Side-chain replacements in a minibinder against a nuclear transport factor 2 family protein

The starting design is a 69-residue helical minibinder that lies across strands and loops of its target, a nuclear transport factor 2 family protein from Pseudomonadota.

Target sequence: MKPFRTPVPRRAALRAALAAAALALAGCAGLQPLTTEQIVGQRAEARWDELIKGDFEKAWAYTQPGFRAIVKSGDYRKRFGSGQWLGAQIHQVKCQAERCTVSVRLTSRILAPKFAGQDIVGYVEETWVREDGQWWYYQAL

Starting binder sequence: HVESNFNFEQLKEAIKYYAKEVEEKFKTDKAKATVKEGRDLVENAKDTEEGYDKMREVLWKLVKILLLQ

Structure prediction before any mutation:
Amino acid sequence: MKPFRTPVPRRAALRAALAAAALALAGCAGLQPLTTEQIVGQRAEARWDELIKGDFEKAWAYTQPGFRAIVKSGDYRKRFGSGQWLGAQIHQVKCQAERCTVSVRLTSRILAPKFAGQDIVGYVEETWVREDGQWWYYQAL
Amino acid sequence: HVESNFNFEQLKEAIKYYAKEVEEKFKTDKAKATVKEGRDLVENAKDTEEGYDKMREVLWKLVKILLLQ
Repeated sequence: MKPFRTPVPRRAALRAALAAAALALAGCAGLQPLTTEQIVGQRAEARWDELIKGDFEKAWAYTQPGFRAIVKSGDYRKRFGSGQWLGAQIHQVKCQAERCTVSVRLTSRILAPKFAGQDIVGYVEETWVREDGQWWYYQAL
Repeated sequence: HVESNFNFEQLKEAIKYYAKEVEEKFKTDKAKATVKEGRDLVENAKDTEEGYDKMREVLWKLVKILLLQ
């Protein structure tokens, strides 16, 4: 049995060392904390995923505490029509200390039968606010 | 800034659909004004670049009301 006695060419040892260094660098980058923009972007995307699925109670849970104290989760659906959202892409997040603006690229299907396979694409801007150690979608009353 | 491949007649049909949805769901002055703007364009807009662009703008206003109101 000769587990470590086989000679390793210098080129192979150098490649192994470079590969180990590359893995270490990738590991360090993977351990970096999320930026505020990344946190807000992920939460904005998650809220839109719930809206697209039609789970308005889960989407409501992303709204700020003041809104949730007044508008109950079962009533959130009333703020939306019966349109179909095909997708949402977070386009840009710009943050200040307590407030972010999120630009979202929305894709919606036209439901009228004449338009099968046609989409509307447009942008909306959302406000997200920091309250009680968390970022919330600011929903106006 | 709506992005779509609708022709002029398809754009009118889309506006009619969303005006009906907004009218049924929302009674604010803004929603009512946007519904009227959309229906007026369906009736009166010319098949020109300007008319087409005005209809694209009102379509997006209607869609946004359904989303954000």

The binder's opening loop runs beside a target strand, with Glu3 reaching target Arg105 and Val121. Binder Phe6 and helix 1 meet the target loop around Ile110 and Phe115. From helix 3, Trp60 lies along target Ile120 to Val124, and Leu67 rests against target Trp48 and Trp85.

Every structure and outcome here comes from computation, with nothing measured. Each variant is made from the current lead, the best design so far, and compared with it.

1. Should W60M be expected to bind worse than the starting design? Result: Yes, it is predicted to be worse. Binder Trp60 spreads over target Ile120, Gly122, Tyr123 and Val124 and hydrogen-bonds to the Tyr123 backbone. Methionine lacks both the broad ring and its hydrogen-bond donor, a plausible reason, although this variant cannot be placed reliably enough to read its contacts. Trp60 stays.

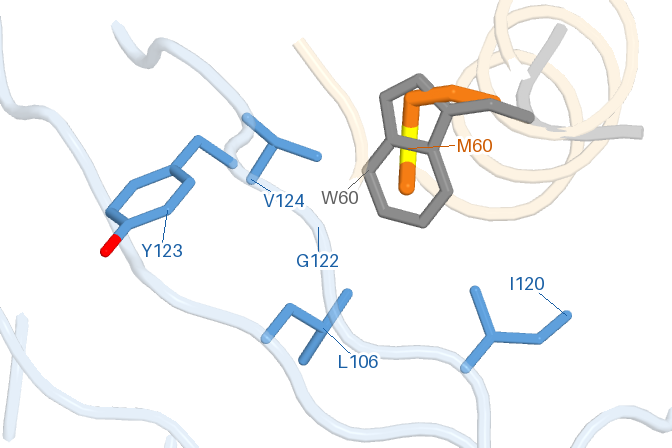
W60M near target Ile120, Tyr123 and Val124, with the old side chain gray, the new one orange and target residues blue. Each close-up shows one of several predicted models, with close polar atoms joined by dashes; a bond that most other predictions lack is treated as absent in the text.

2. What is the predicted verdict on K25L: tighter, looser or the same? Result: About the same. In helix 1, Lys25 leans on target Gly81, whereas leucine only grazes target Ser82. Binder Leu68 gains contact with target Trp48, and binder Gln69 a backbone hydrogen bond with target Arg79, to no evident net benefit. The starting design remains the current lead.

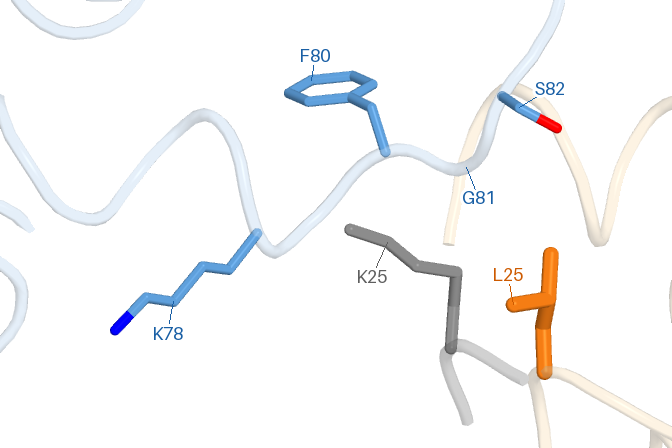
K25L beside target Phe80, Gly81 and Ser82.

3. Does F6L weaken or strengthen predicted binding? Result: It strengthens it greatly. The smaller side chain in the opening loop still meets target Ile110, Phe115 and Gln118 but leaves Ile120. Binder Tyr18 gains a hydrogen bond to the target Leu111 backbone, while binder Trp60 and Leu68 reach target Val121 and Trp48, respectively. Leucine may let the wider interface settle more snugly. This variant becomes the current lead.

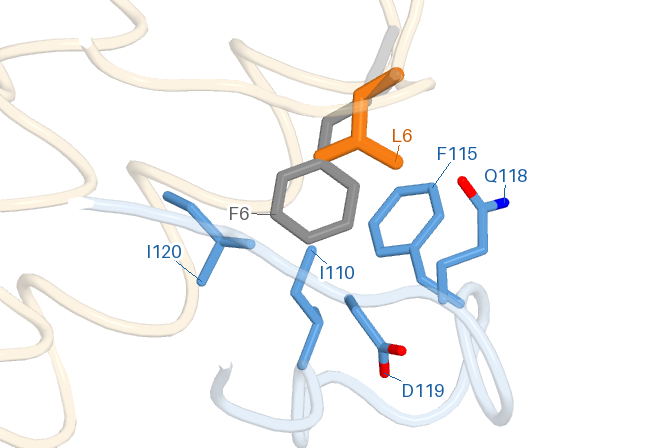
F6L among target Ile110, Phe115, Gln118 and Ile120.

4. True or false: E3D is expected to favor binding? Result: False; predicted binding is worse. In the opening loop, aspartate preserves the backbone hydrogen bond with target Val121 but loses the packing there and the salt bridge to target Arg105. Binder Leu67 and Leu68 also lose their respective links to target Gly81 and Phe80. The charge is unchanged, so shorter reach or a shifted fit may be responsible. Glu3 stays.

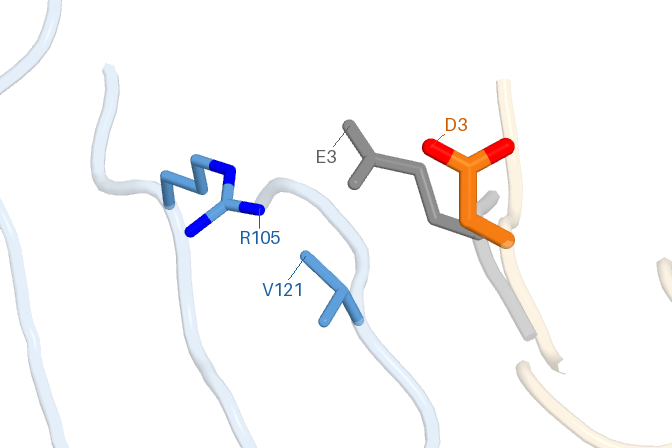
E3D beside target Arg105 and Val121.

5. Should L67W with Q69D be expected to bind worse than the current lead? Result: No, the prediction is about the same. At the end of helix 3, tryptophan retains leucine's contacts with target Gly81, Gly83 and Trp85, adding Ser82, Gln84 and a hydrogen bond to the Gly83 backbone. Binder residue 69 only brushes target Arg79 either way. The extra contact brings the pair no advantage, and neither replacement is kept.

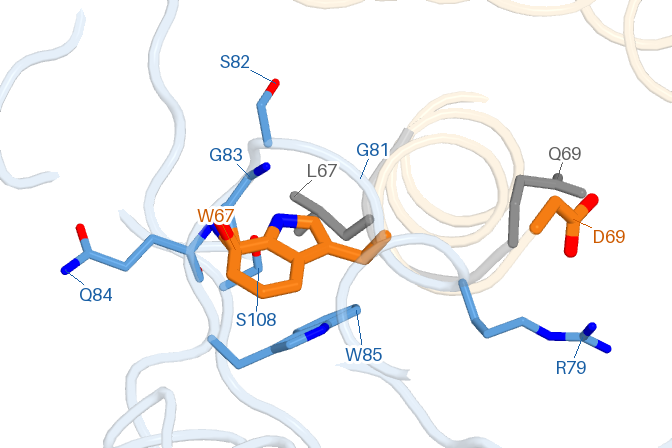
L67W and Q69D near target Arg79, Gly83, Gln84 and Trp85.

6. Is modelled binding tighter, looser or the same with L66H and L67I? Result: Much the same. Position 66 of helix 3 skims the target loop around Gly81 and Ser82 with either side chain. Binder Ile67 reproduces leucine's backbone hydrogen bond with target Gly81 and its contacts with Gly83 and Trp85. The interface changes little, and the current lead stands.

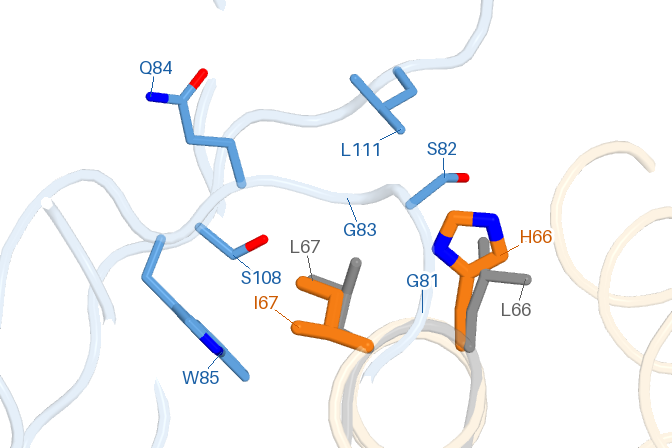
L66H and L67I near target Gly81, Gly83, Trp85 and Leu111.

7. Do E3Q and A14L together weaken or strengthen predicted binding? Result: They weaken it. Neutral Gln3 loses the salt bridge to target Arg105, holding only the backbone bond with Val121. In helix 1, Leu14 adds target Ile110 to alanine's contact with Phe115, while binder Leu6 loses target Ile110 and Gln118. Crowding is possible, but this pair cannot tell us which replacement is responsible. Both are dropped.

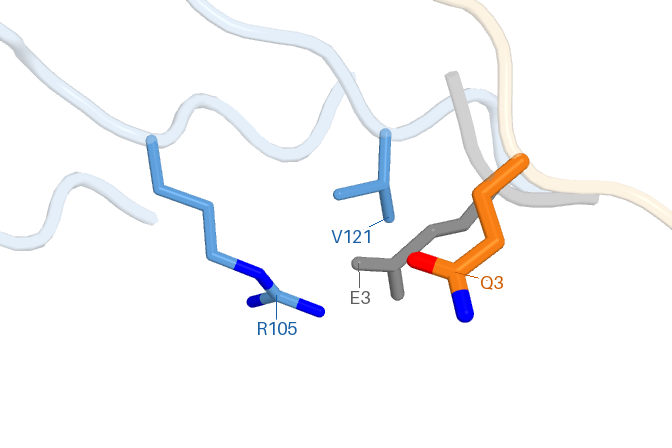
E3Q beside target Arg105 and Val121.

8. True or false: V2F with L67I should improve computed binding? Result: False; it is predicted to be far worse. Phe2 in the opening loop touches target Ile120, as valine does. Binder Ile67 holds target Trp85 but loses Gly81 and Gly83, and binder Trp60 loses target Leu106 and Val121. Since L67I is tolerated in variant 6, suspicion falls on the bulky Phe2, though it is not tested alone. Neither is kept.

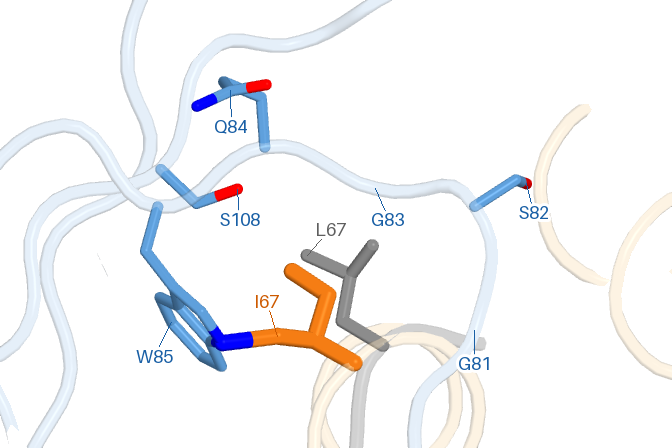
L67I near target Gly81, Gly83 and Trp85.

9. Should we expect V2I with E3I to bind worse than the current lead? Result: Yes, far worse in the prediction. Binder Ile2 slips off target Ile120, and Ile3 retains the backbone bond with target Val121 but cannot form a salt bridge with Arg105. Binder Trp60 again loses target Leu106 and Val121. Disturbing the opening loop may unsettle helix 3, but the two effects cannot be separated. The current lead stands.

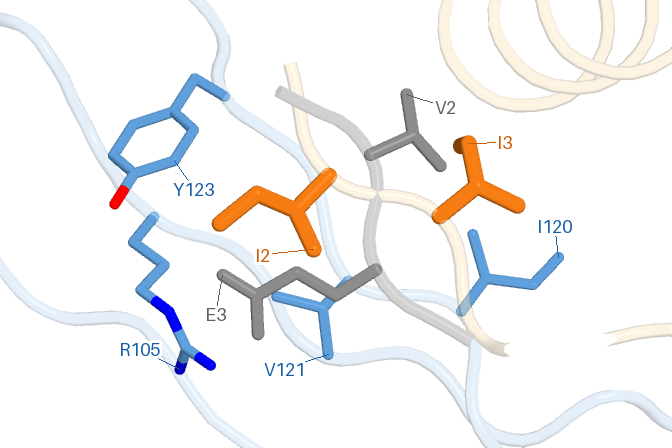
V2I and E3I near target Arg105, Ile120 and Val121.

10. What is the computed verdict on Q10D with Y17W: tighter, looser or the same? Result: Much tighter, as modelled. Both sit in helix 1 and keep their partners: target Phe115 for residue 10, and target Leu111, Ala112 and Pro113 for residue 17. Tryptophan's larger ring may cover that nonpolar loop more fully, but the unchanged contacts neither explain the gain nor assign it to one replacement. Both enter the current lead.

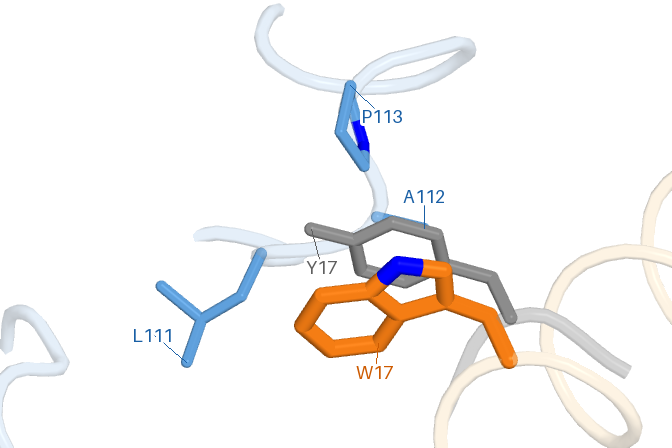
Y17W against target Leu111, Ala112 and Pro113.

11. Does A14L alone weaken or strengthen modelled binding? Result: It weakens it sharply. Binder Ala14 touches target Phe115, and leucine extends to Ile110 as well. Meanwhile binder Leu6, Tyr18 and Trp60 lose their packing against target Ile110, Leu111 and Trp85, respectively. The larger side chain seems to gain its contact at its neighbors' expense. Ala14 stays.

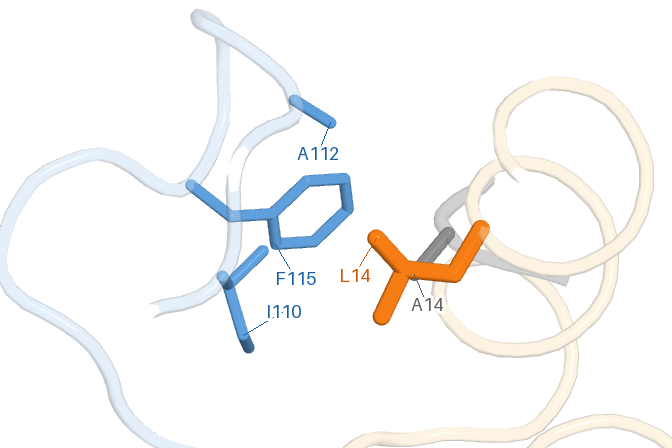
A14L among target Ile110, Ala112 and Phe115.

12. True or false: L6F would favor binding in the prediction? Result: False; it is predicted to disfavor it strongly. Back in the opening loop, phenylalanine meets target Ile110 and Phe115 but lacks leucine's contact with Gln118, and binder Trp60 loses target Leu106. Together with variant 3, this suggests that leucine's shape suits the site better than a flat ring does. Leu6 stays.

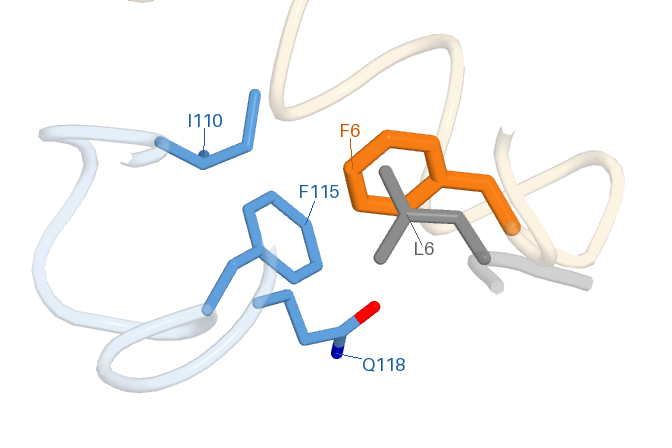
L6F among target Ile110, Phe115 and Gln118.

13. Is V2L expected to bind worse than the current lead? Result: Yes, by a large predicted margin. Either side chain in the opening loop rests on target Ile120, and the only loss is between binder Trp60 and target Val121. Compact, beta-branched valine may seat the loop better, but the contacts hardly explain so large a drop. Val2 stays.

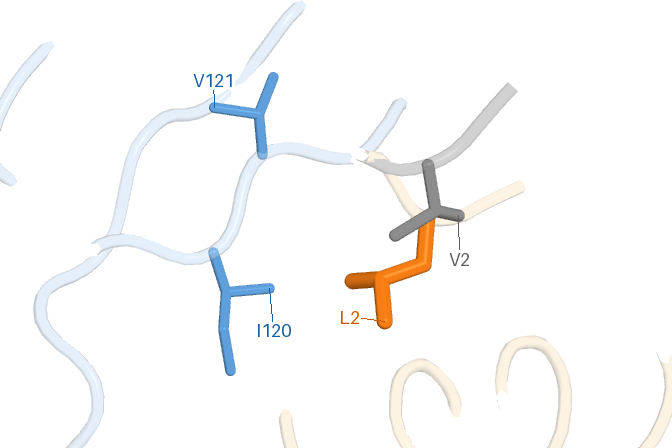
V2L beside target Ile120 and Val121.

14. Tighter, looser or the same: what is predicted for A14F? Result: Much looser. The ring projects from helix 1 to target Ile110 and Ala112, beyond alanine's contact with Phe115. As with A14L, binder Leu6 loses target Ile110 and binder Trp60 loses target Trp85. The repeated pattern suggests there is room only for a small residue, and alanine is retained.

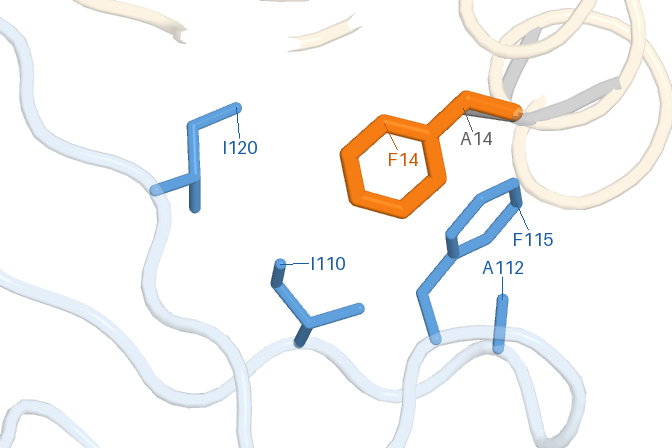
A14F near target Ile110, Ala112 and Phe115, with the old binder laid onto the new pose.

15. Does L67G weaken or strengthen computed binding? Result: It strengthens it. The end of helix 3 gives up leucine's packing against target Gly81, Gly83 and Trp85 and its backbone bond with Gly81. Instead, the glycine backbone hydrogen-bonds to target Trp85. Binder Val63 gains a backbone hydrogen bond to target Gln84 and contact with Ile120, while binder Leu68 trades target Trp85 for Val124. Removing the side chain probably lets the backbone approach more closely. Gly67 joins the current lead.

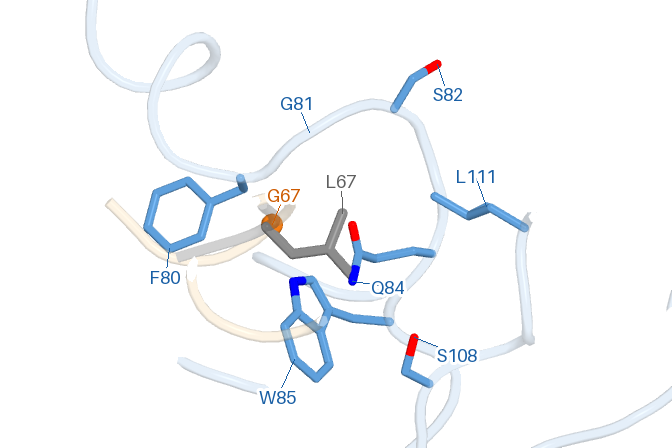
L67G near target Gly81, Gln84 and Trp85.

16. True or false: K64L should favor modelled binding? Result: False; the prediction is essentially unchanged. From helix 3, leucine keeps lysine's contact with target Val124 and adds Trp85. However, binder Glu3 and Leu68 lose packing against target Val121 and Val124, respectively, so gains and losses may cancel. Lys64 stays.

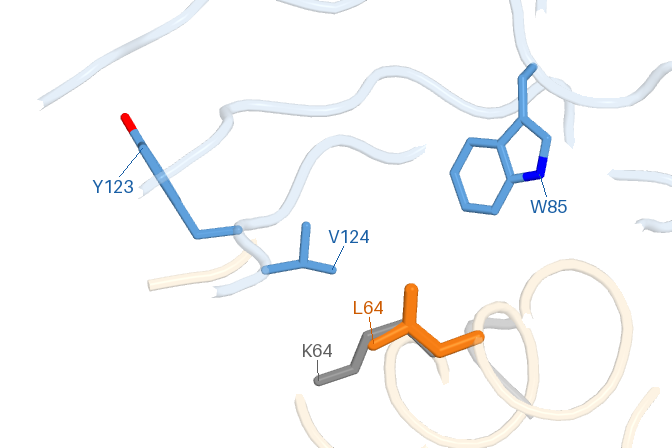
K64L near target Trp85, Tyr123 and Val124.

17. Would we expect E13D to bind worse than the current lead? Result: No, it is predicted to bind about as well. The shorter acid in helix 1 no longer lies against target Lys114, yet still forms the salt bridge with it and touches Phe115. Either length appears adequate, and Glu13 is retained.

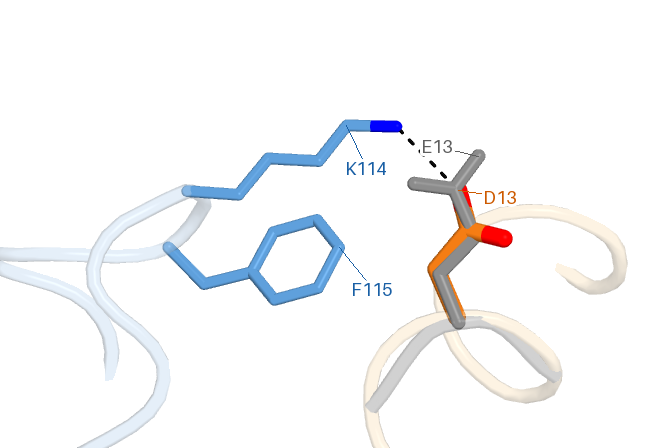
E13D beside target Lys114 and Phe115.

18. Is predicted binding tighter, looser or the same with V63I? Result: About the same. Both side chains reach target Ile120 from helix 3. The backbone hydrogen bond to target Gln84 disappears, while binder Ser4 meets target Ile120 and the binder Gln69 backbone bonds to target Gln139, perhaps in compensation. The current lead is unchanged.

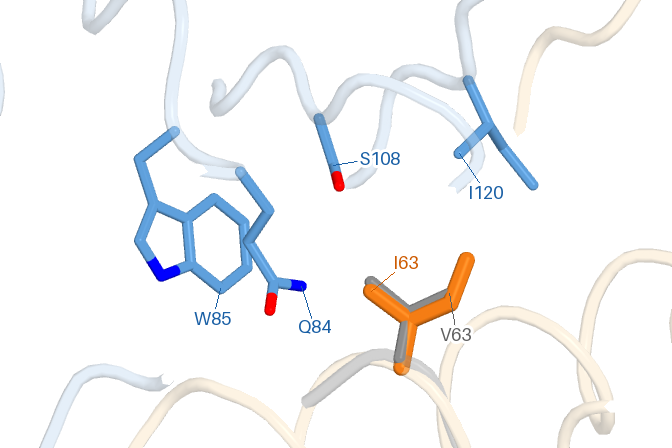
V63I near target Gln84, Trp85 and Ile120.

19. Does E3V weaken or strengthen predicted binding? Result: Neither; it holds roughly steady. Valine in the opening loop keeps the backbone hydrogen bond with target Val121 while losing the packing there and the salt bridge to Arg105. That bridge therefore looks dispensable in this design, and its loss alone is a doubtful explanation for E3D. Valine's preference for an extended backbone may compensate where aspartate cannot, though the two are tested in different leads. Glu3 stays.

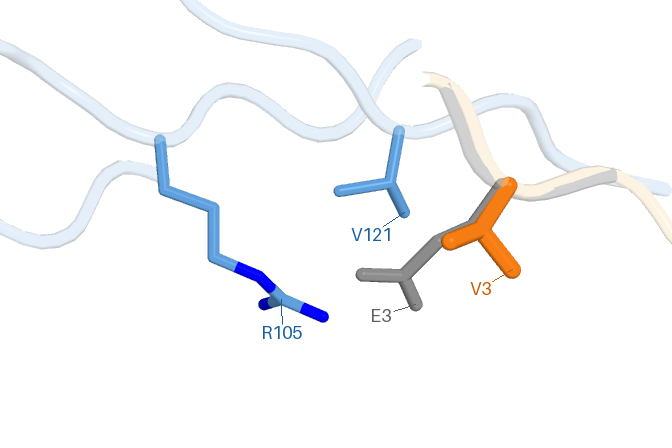
E3V beside target Arg105 and Val121.

The best design overall is variant 15, which carries F6L, Q10D, Y17W and L67G. It is predicted to bind far better than the starting design, and its interface is modelled with confidence.

Final binder sequence: HVESNLNFEDLKEAIKWYAKEVEEKFKTDKAKATVKEGRDLVENAKDTEEGYDKMREVLWKLVKILGLQ

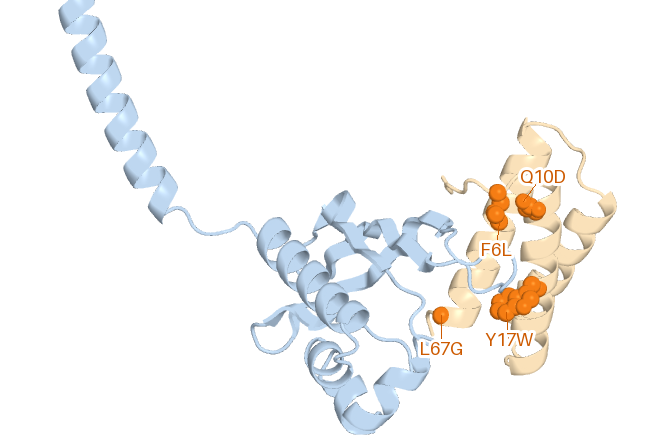
The whole final complex, with the target pale blue, the binder pale orange and the side chains that differ from the start as orange spheres.

What, then, does this target want from a binder? Along the target strand from Ile120 to Val124, the predictions favor tryptophan at binder position 60, with its broad ring and hydrogen bond, and compact valine at position 2. Binder position 3 pairs its backbone with target Val121 and accepts glutamate or valine, whereas aspartate fares worse.

Against the target loop from Ile110 to Phe115, the predictions favor leucine at binder position 6, alanine at 14, and Asp10 with Trp17, which are supported only as a pair. Either acid at binder position 13 can meet target Lys114. Near target Trp85, they favor glycine at binder position 67, whose backbone makes the contact.

The replacements to avoid, on these predictions, are bulky residues at binder position 14, phenylalanine at 6, leucine and perhaps other larger residues at 2, aspartate at 3 and methionine at 60. Those tried at 25, 63, 64, 66 and 69 make little difference. An added contact is best judged by what happens to the contacts around it.